# Reshaping a minibinder against a CesT family chaperone

The surface this binder covers is a patch of strands and adjoining loops on a CesT family type III secretion system chaperone from Noviherbaspirillum. The 81-residue binder lays its first helix across the strands, runs its third strand along their edge, and rests its second against a loop.

Target sequence, possibly a single domain: MHVSHSRPTSSPPAGSGFSQRLQFMLQQLNIPVTPGPAADAYLLRFTDEPNIYVMSAASGTVLHAACEAAVLPPAPPSAMLSGLLALNHKPSGDLDATVSLDTRTGTVVVSSRHLLSAVDSAMLNTILSAIRRKTNAVQGVLTGSPAANMHRPAHRSWKG

Starting binder: MRWAYLFYVMHLFRRWRRRSSSSRRRGRFIIFSSDDDGDRSAAVVEYYVDDDDGRRIYVVAYYYKDANGRKIEIIAIRIER

All structures and effects here are computed, not measured by experiment. Each step applies its changes to the incumbent, the best binder so far, and is judged against it.

## Step 1

Problem: Helix residue Phe13 packs on target Ala41, Tyr42, Leu43 and Tyr53. On the third strand, Glu73 forms a salt bridge with target Arg45, Ile75 packs on target Leu43 and Arg45, and Arg78 grazes target Pro37 to Asp40. How do p.Phe13Asp, p.Glu73Arg, p.Ile75His and p.Arg78His affect predicted affinity?

Solution: Predicted affinity falls, and no reliable pose emerges. A charge in a hydrophobic patch and an arginine facing another arginine are both plausible causes.

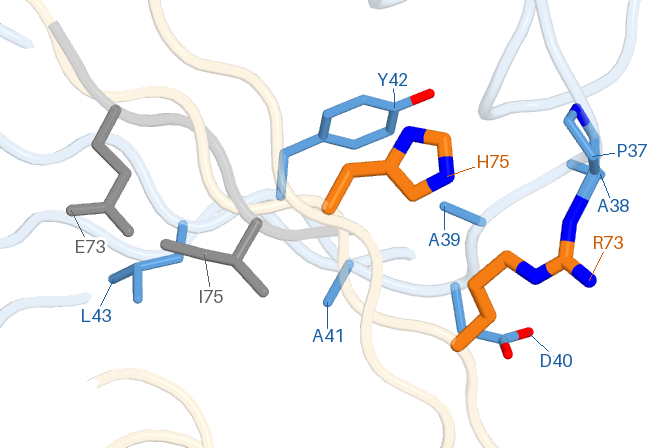
Changes p.Ile75His and p.Glu73Arg, with target Pro37 to Leu43; in close-ups, old side chains are gray, new ones orange and target residues blue. Here and below, any dashes link polar atoms that lie close in one sampled model; only those that persist from model to model count as bonds in the text.

## Step 2

Problem: Phe13 sits on its largely hydrophobic patch, while loop residue Arg81 has no lasting target contact. Do p.Phe13Tyr and p.Arg81Asp disrupt predicted association?

Solution: Yes, modelled association suffers and the pose is uncertain. The added hydroxyl may fit the patch poorly, though the charge reversal could also matter.

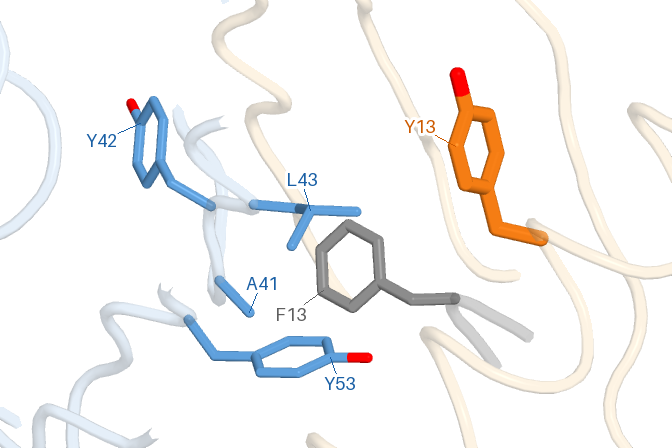
Change p.Phe13Tyr, laid onto the incumbent's pose, with target Ala41, Tyr42, Leu43 and Tyr53.

## Step 3

Problem: Near Phe13, Ile77 packs on target Ala41 and makes backbone hydrogen bonds with target Asp40 and Ala41. Are p.Phe13His and p.Ile77Leu a good or a bad idea for binding?

Solution: Neither, really: predicted binding holds about steady, and the incumbent stays. His13 has no stable contact, and Leu77 keeps only the backbone bonds. Binder Trp3 gains contacts with target Met55 and His64, perhaps offsetting others that the helix loses.

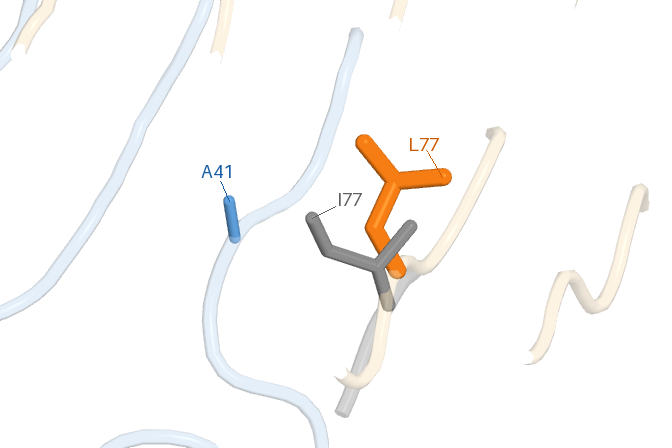
Change p.Ile77Leu, with target Ala41.

## Step 4

Problem: In the helix, Leu6 packs on target Met55, His64 and Ala66, and Val9 on target Met55. Could you tell me whether p.Leu6Lys and p.Val9Phe improve predicted affinity?

Solution: No, predicted affinity drops, with no dependable placement. Lysine brings charge to a mostly nonpolar site, and phenylalanine may crowd it.

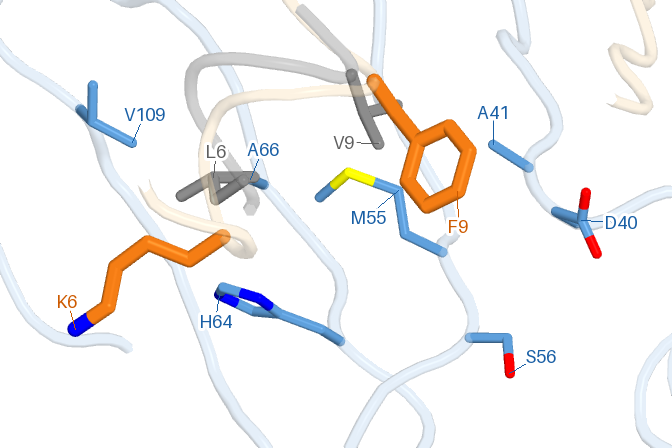
Changes p.Leu6Lys and p.Val9Phe, with target residues including Met55, His64 and Ala66.

## Step 5

Problem: Ile77 lies against target Ala41, and the backbone of Ile79 bonds to target Asp40. What happens to predicted affinity with p.Ile77Ala and p.Ile79Val?

Solution: It falls, and the binder cannot be placed with confidence. Both side chains shrink, and alanine favors strands less than isoleucine does, so this end of the pairing may loosen.

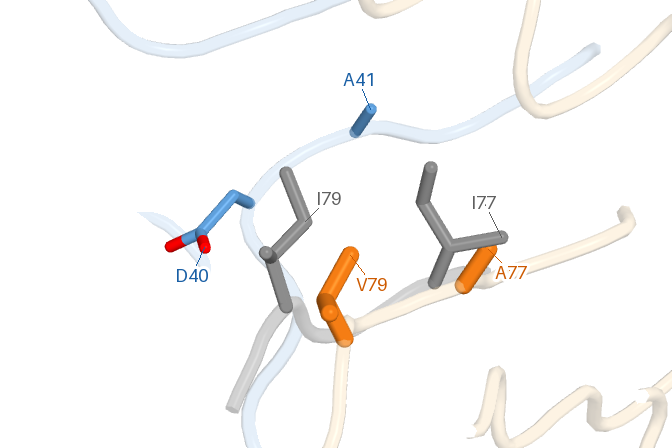
Changes p.Ile77Ala and p.Ile79Val, with target Asp40 and Ala41.

## Step 6

Problem: Helix residue Arg14 forms a salt bridge with target Glu68, and Arg78 skims target Pro37 to Asp40. Do p.Arg14Lys and p.Arg78Lys disrupt predicted association?

Solution: No, modelled association is promoted, and both changes enter the incumbent. Lys14 keeps the salt bridge, while Lys78 packs on target Ala39. The slimmer lysine may settle more easily there, but neither change is tested alone.

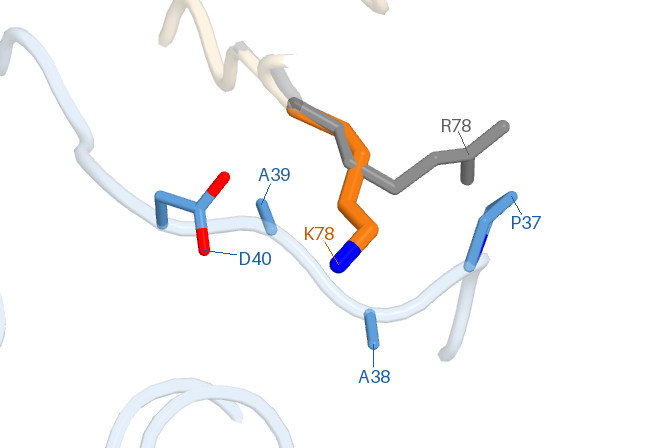
Change p.Arg78Lys, with target Pro37 to Asp40.

## Step 7

Problem: Second-strand Tyr62 packs on target Val33 and Thr34 and bonds to the latter's backbone. Ile72 contacts target Phe46, Ile75 target Leu43, and Ile79 target Asp40. Are p.Tyr62Phe, p.Ile72Phe, p.Ile75Phe and p.Ile79His good or bad for binding?

Solution: Bad: predicted binding drops sharply, leaving no trustworthy pose. Phe62 lacks the hydrogen-bonding hydroxyl, and the new rings may overfill the strand edge.

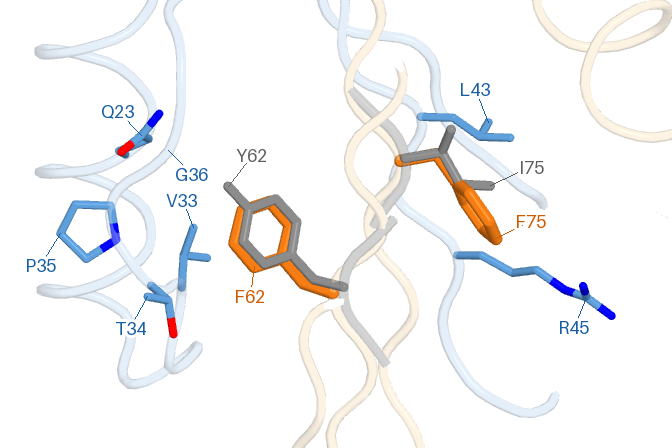
Changes p.Ile75Phe and p.Tyr62Phe, with target residues including Val33, Thr34, Leu43 and Arg45.

## Step 8

Problem: Loop residue Arg2 makes no consistent contact, while Glu73 meets target Arg45 through backbone bonding, packing and a salt bridge. Would you say p.Arg2Lys and p.Glu73Val improve predicted affinity?

Solution: No, predicted affinity plunges and the pose is unresolved. Because the change at position 2 is conservative, the likelier cause is that valine cannot form the salt bridge.

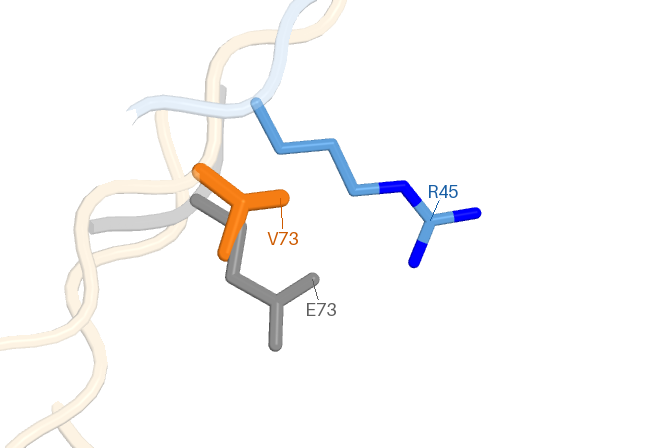
Change p.Glu73Val, with target Arg45.

## Step 9

Problem: Helix residue Phe7 rests on target Asp102, and Ile77 on target Ala41. How does predicted affinity respond to p.Phe7Leu and p.Ile77Thr?

Solution: It falls steeply, without a credible pose. Threonine suits strands but is smaller and more polar than isoleucine, so position 77 may need hydrophobic bulk. Losing the ring at position 7 may also contribute.

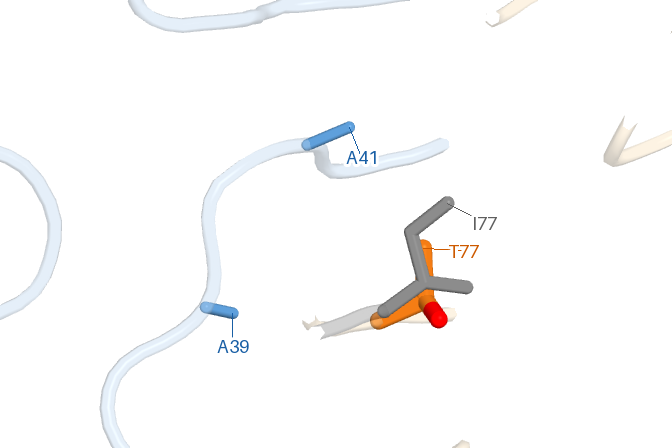
Change p.Ile77Thr, with target Ala39 and Ala41.

## Step 10

Problem: Tyr5 brushes target Asp40 and Ser56, Phe13 occupies its patch, Val60 has no regular contact, and Ile79 bonds to target Asp40. Do p.Tyr5Phe, p.Phe13Leu, p.Val60Asn and p.Ile79Met disrupt predicted association?

Solution: Yes, modelled association is severely disrupted, and the placement is unreliable. Leucine may cover less of the patch, and asparagine may weaken the binder's second strand.

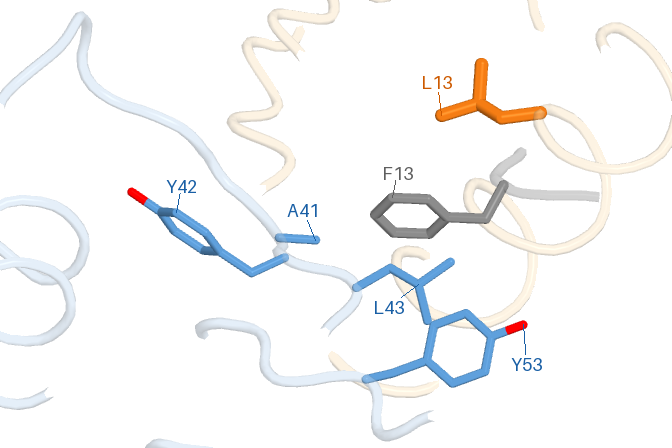
Change p.Phe13Leu, laid onto the incumbent's pose, with target Ala41, Tyr42, Leu43 and Tyr53.

## Step 11

Problem: Ile74 nestles against target Ile31, Val33 and Leu44, and Ile75 against target Leu43. Are p.Ile74Phe and p.Ile75Met a good or a bad idea for binding?

Solution: A bad idea: predicted binding drops, and no clear pose appears. Both replacements are hydrophobic, so shape is the likely issue. Isoleucine is compact and branches near the backbone, which suits a strand.

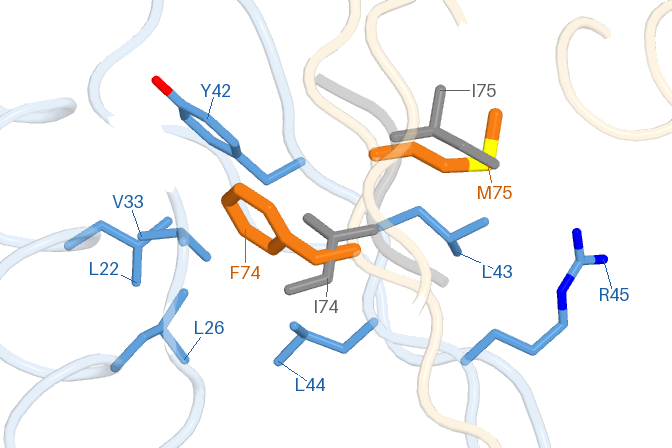
Changes p.Ile74Phe and p.Ile75Met, with target residues including Val33, Leu43 and Leu44.

## Step 12

Problem: Ile72 packs on target Phe46, and Ile79 offers its backbone to target Asp40. Can you tell whether p.Ile72Leu and p.Ile79Asn improve predicted affinity?

Solution: No, predicted affinity drops a long way, with the pose in doubt. The earlier contacts do not settle why, though altering both ends of the pairing strand may unsettle it.

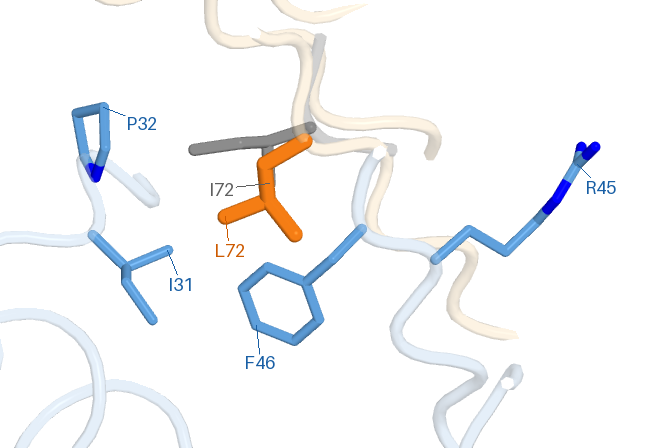
Change p.Ile72Leu, with target Ile31, Pro32, Arg45 and Phe46.

## Step 13

Problem: Arg2 has no lasting partner, Phe7 contacts target Asp102, Tyr62 target Val33 and Thr34, and Ile75 target Leu43. What do p.Arg2Ala, p.Phe7Glu, p.Tyr62Glu and p.Ile75Leu do to predicted affinity?

Solution: Predicted affinity falls. Glu62 adds a hydrogen bond to target Thr34, Leu75 preserves the old contacts, and Ala2 remains unengaged. Glu7 forms a salt bridge with target Arg104 but lies close to target Asp102, and that repulsion may outweigh the gains.

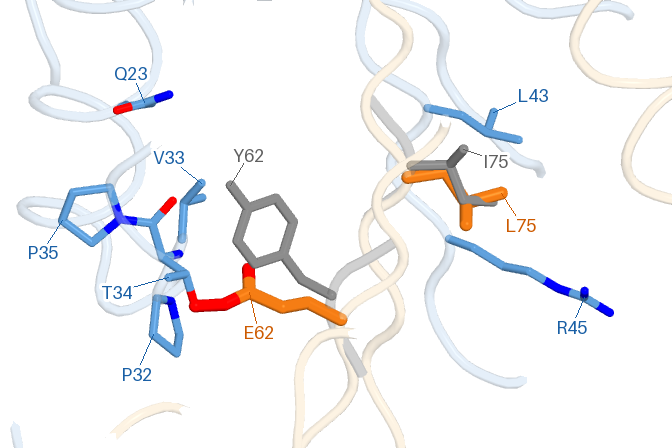
Changes p.Tyr62Glu and p.Ile75Leu, with target residues including Val33, Thr34 and Leu43.

## Step 14

Problem: Loop residue Trp3 packs on target Ser111, and Lys78 on target Ala39. Do p.Trp3Asn and p.Lys78Thr disrupt predicted association?

Solution: No, modelled association strengthens, and both changes join the incumbent. Asn3 only grazes the target, while Thr78 bonds to the backbone of target Ala38. Binder Tyr62 loses its bond to target Thr34. The new bond may help, as may removing a large ring from a polar spot.

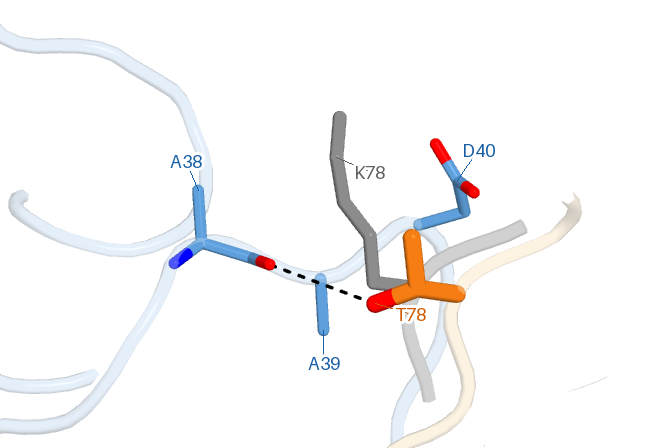
Change p.Lys78Thr, with target Ala38, Ala39 and Asp40.

## Step 15

Problem: Second-strand Tyr64 packs on target Pro32 and Val33, and third-strand Arg70 forms a salt bridge with target Glu49. Are p.Tyr64Trp and p.Arg70Tyr good or bad for binding?

Solution: Bad: predicted binding is much weaker, and the pose cannot be trusted. Tyrosine cannot replace the salt bridge, and tryptophan may be too large for the loop.

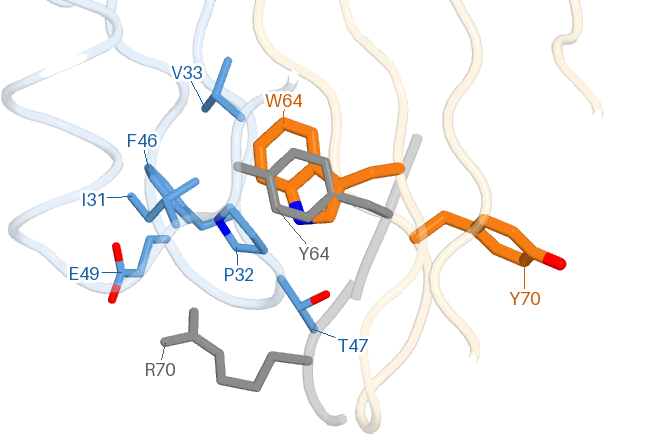
Changes p.Arg70Tyr and p.Tyr64Trp, laid onto the incumbent's pose, with target residues including Pro32, Val33 and Glu49.

## Step 16

Problem: Tyr5 skims target Asp40 and Ser56, and Leu6 packs on target Met55, His64 and Ala66. Ile72 contacts target Ile31 and Phe46, and Ile75 target Leu43 and Arg45. Could you say whether p.Tyr5Lys, p.Leu6Phe, p.Ile72Val and p.Ile75Leu improve predicted affinity?

Solution: No, predicted affinity drops greatly. Lys5 packs on target Met55 and bonds to the backbone of target Ser56, and Phe6 extends to target Tyr53 and Val109. However, Val72 loses target Ile31 and Leu75 loses target Arg45. Thinner strand packing may cost more than the helix gains, though the contacts hardly explain so large a drop.

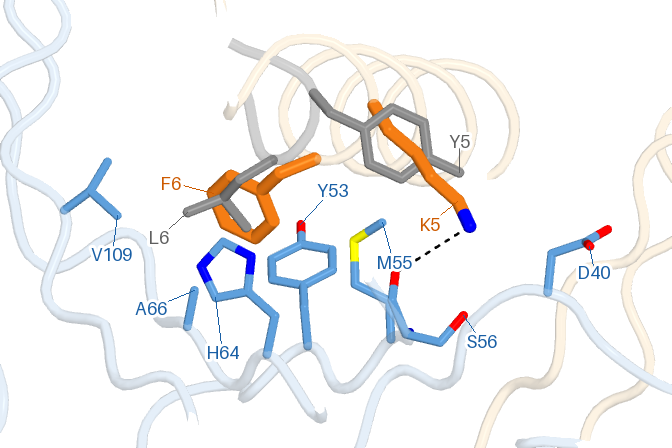
Changes p.Leu6Phe and p.Tyr5Lys, with target residues including Tyr53, Met55, Ser56 and Val109.

## Step 17

Problem: Helix residue Arg17 now lies near the like charge of target Arg45, and Tyr62 only brushes target Gly36 and Pro37. Ile77 packs on target Ala41, and Thr78 bonds to target Ala38. How do p.Arg17Leu, p.Tyr62Thr, p.Ile77Leu and p.Thr78Lys affect predicted affinity?

Solution: Predicted affinity rises, and all four changes carry forward. Leu17 lightly touches target Leu43 and Arg45, and Thr62 bonds to target Thr34, including its backbone. Leu77 keeps the strand pairing without the packing, while Lys78 makes only glancing contact. Relieved repulsion and a closer fit to the loop are plausible reasons, although no change is isolated.

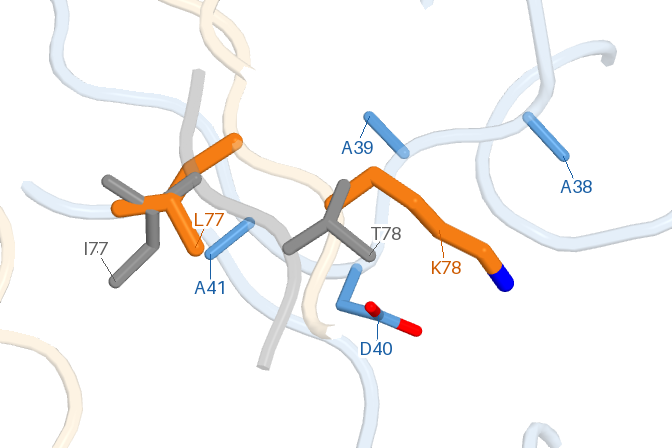
Changes p.Ile77Leu and p.Thr78Lys, with target Ala38 to Ala41.

## Step 18

Problem: Leu6 packs on target Met55, His64 and Ala66, and third-strand Lys71 bonds through its backbone to target Thr47. Do p.Leu6His and p.Lys71Thr disrupt predicted association?

Solution: Yes, modelled association weakens. Thr71 retains the backbone bonds, but His6 loses target Ala66. The more polar ring probably fits this site less well than leucine.

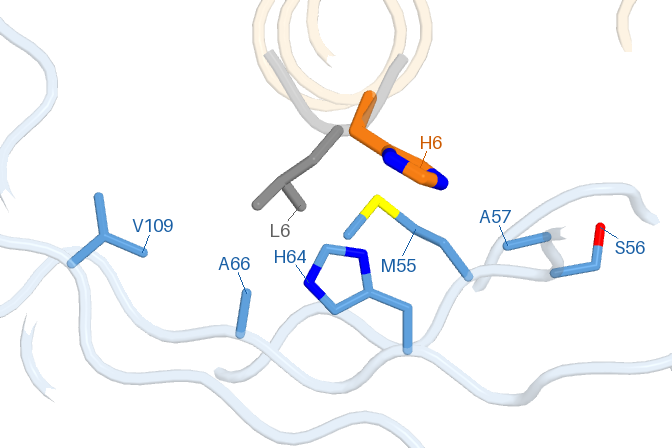
Change p.Leu6His, with target residues including Met55, His64 and Ala66.

## The resulting design

The best design overall comes from step 17, with a confidently modelled interface and far better predicted binding than the start. It carries p.Trp3Asn, p.Arg14Lys, p.Arg17Leu, p.Tyr62Thr, p.Ile77Leu and p.Arg78Lys.

Final binder: MRNAYLFYVMHLFKRWLRRSSSSRRRGRFIIFSSDDDGDRSAAVVEYYVDDDDGRRIYVVATYYKDANGRKIEIIALKIER

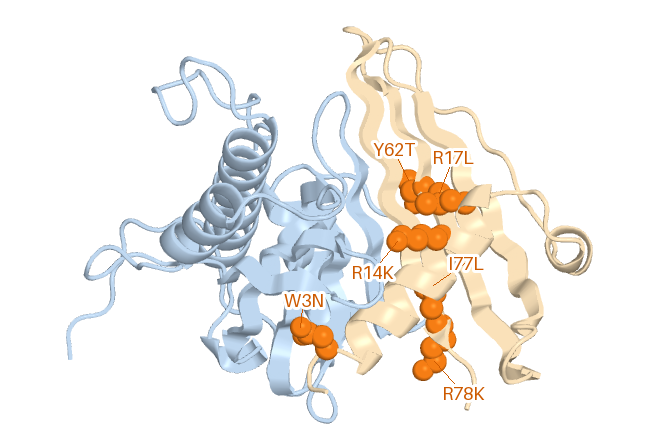
The whole final complex, with the target pale blue, the binder pale orange and side chains that differ from the start as orange spheres.

## What this target wants

Since changes always come in groups, these preferences are inferences. The predictions favor a binder strand, positions 71 to 79, paired with the target's edge from Thr47 to Asp40. They favor isoleucine at 72, 74, 75 and 79, isoleucine or leucine at 77, and glutamate at 73 opposite target Arg45. Position 78 accepts lysine or threonine.

On the helix, the predictions favor Leu6 and Val9 around target Met55, Phe7 against target Asp102, and a positive side chain at 14 for target Glu68. Met10, never varied, packs on target Tyr53. Phe13 covers target Ala41 to Leu43, although a variant with histidine there holds level. On the second strand, they favor a small hydrogen-bonding residue such as Thr62 beside target Thr34, with Tyr64 against target Pro32.

The predictions disfavor like charges near target Arg45 or Asp102, charged residues on the hydrophobic patches, small side chains at 77, and bulky rings in place of the strand's isoleucines.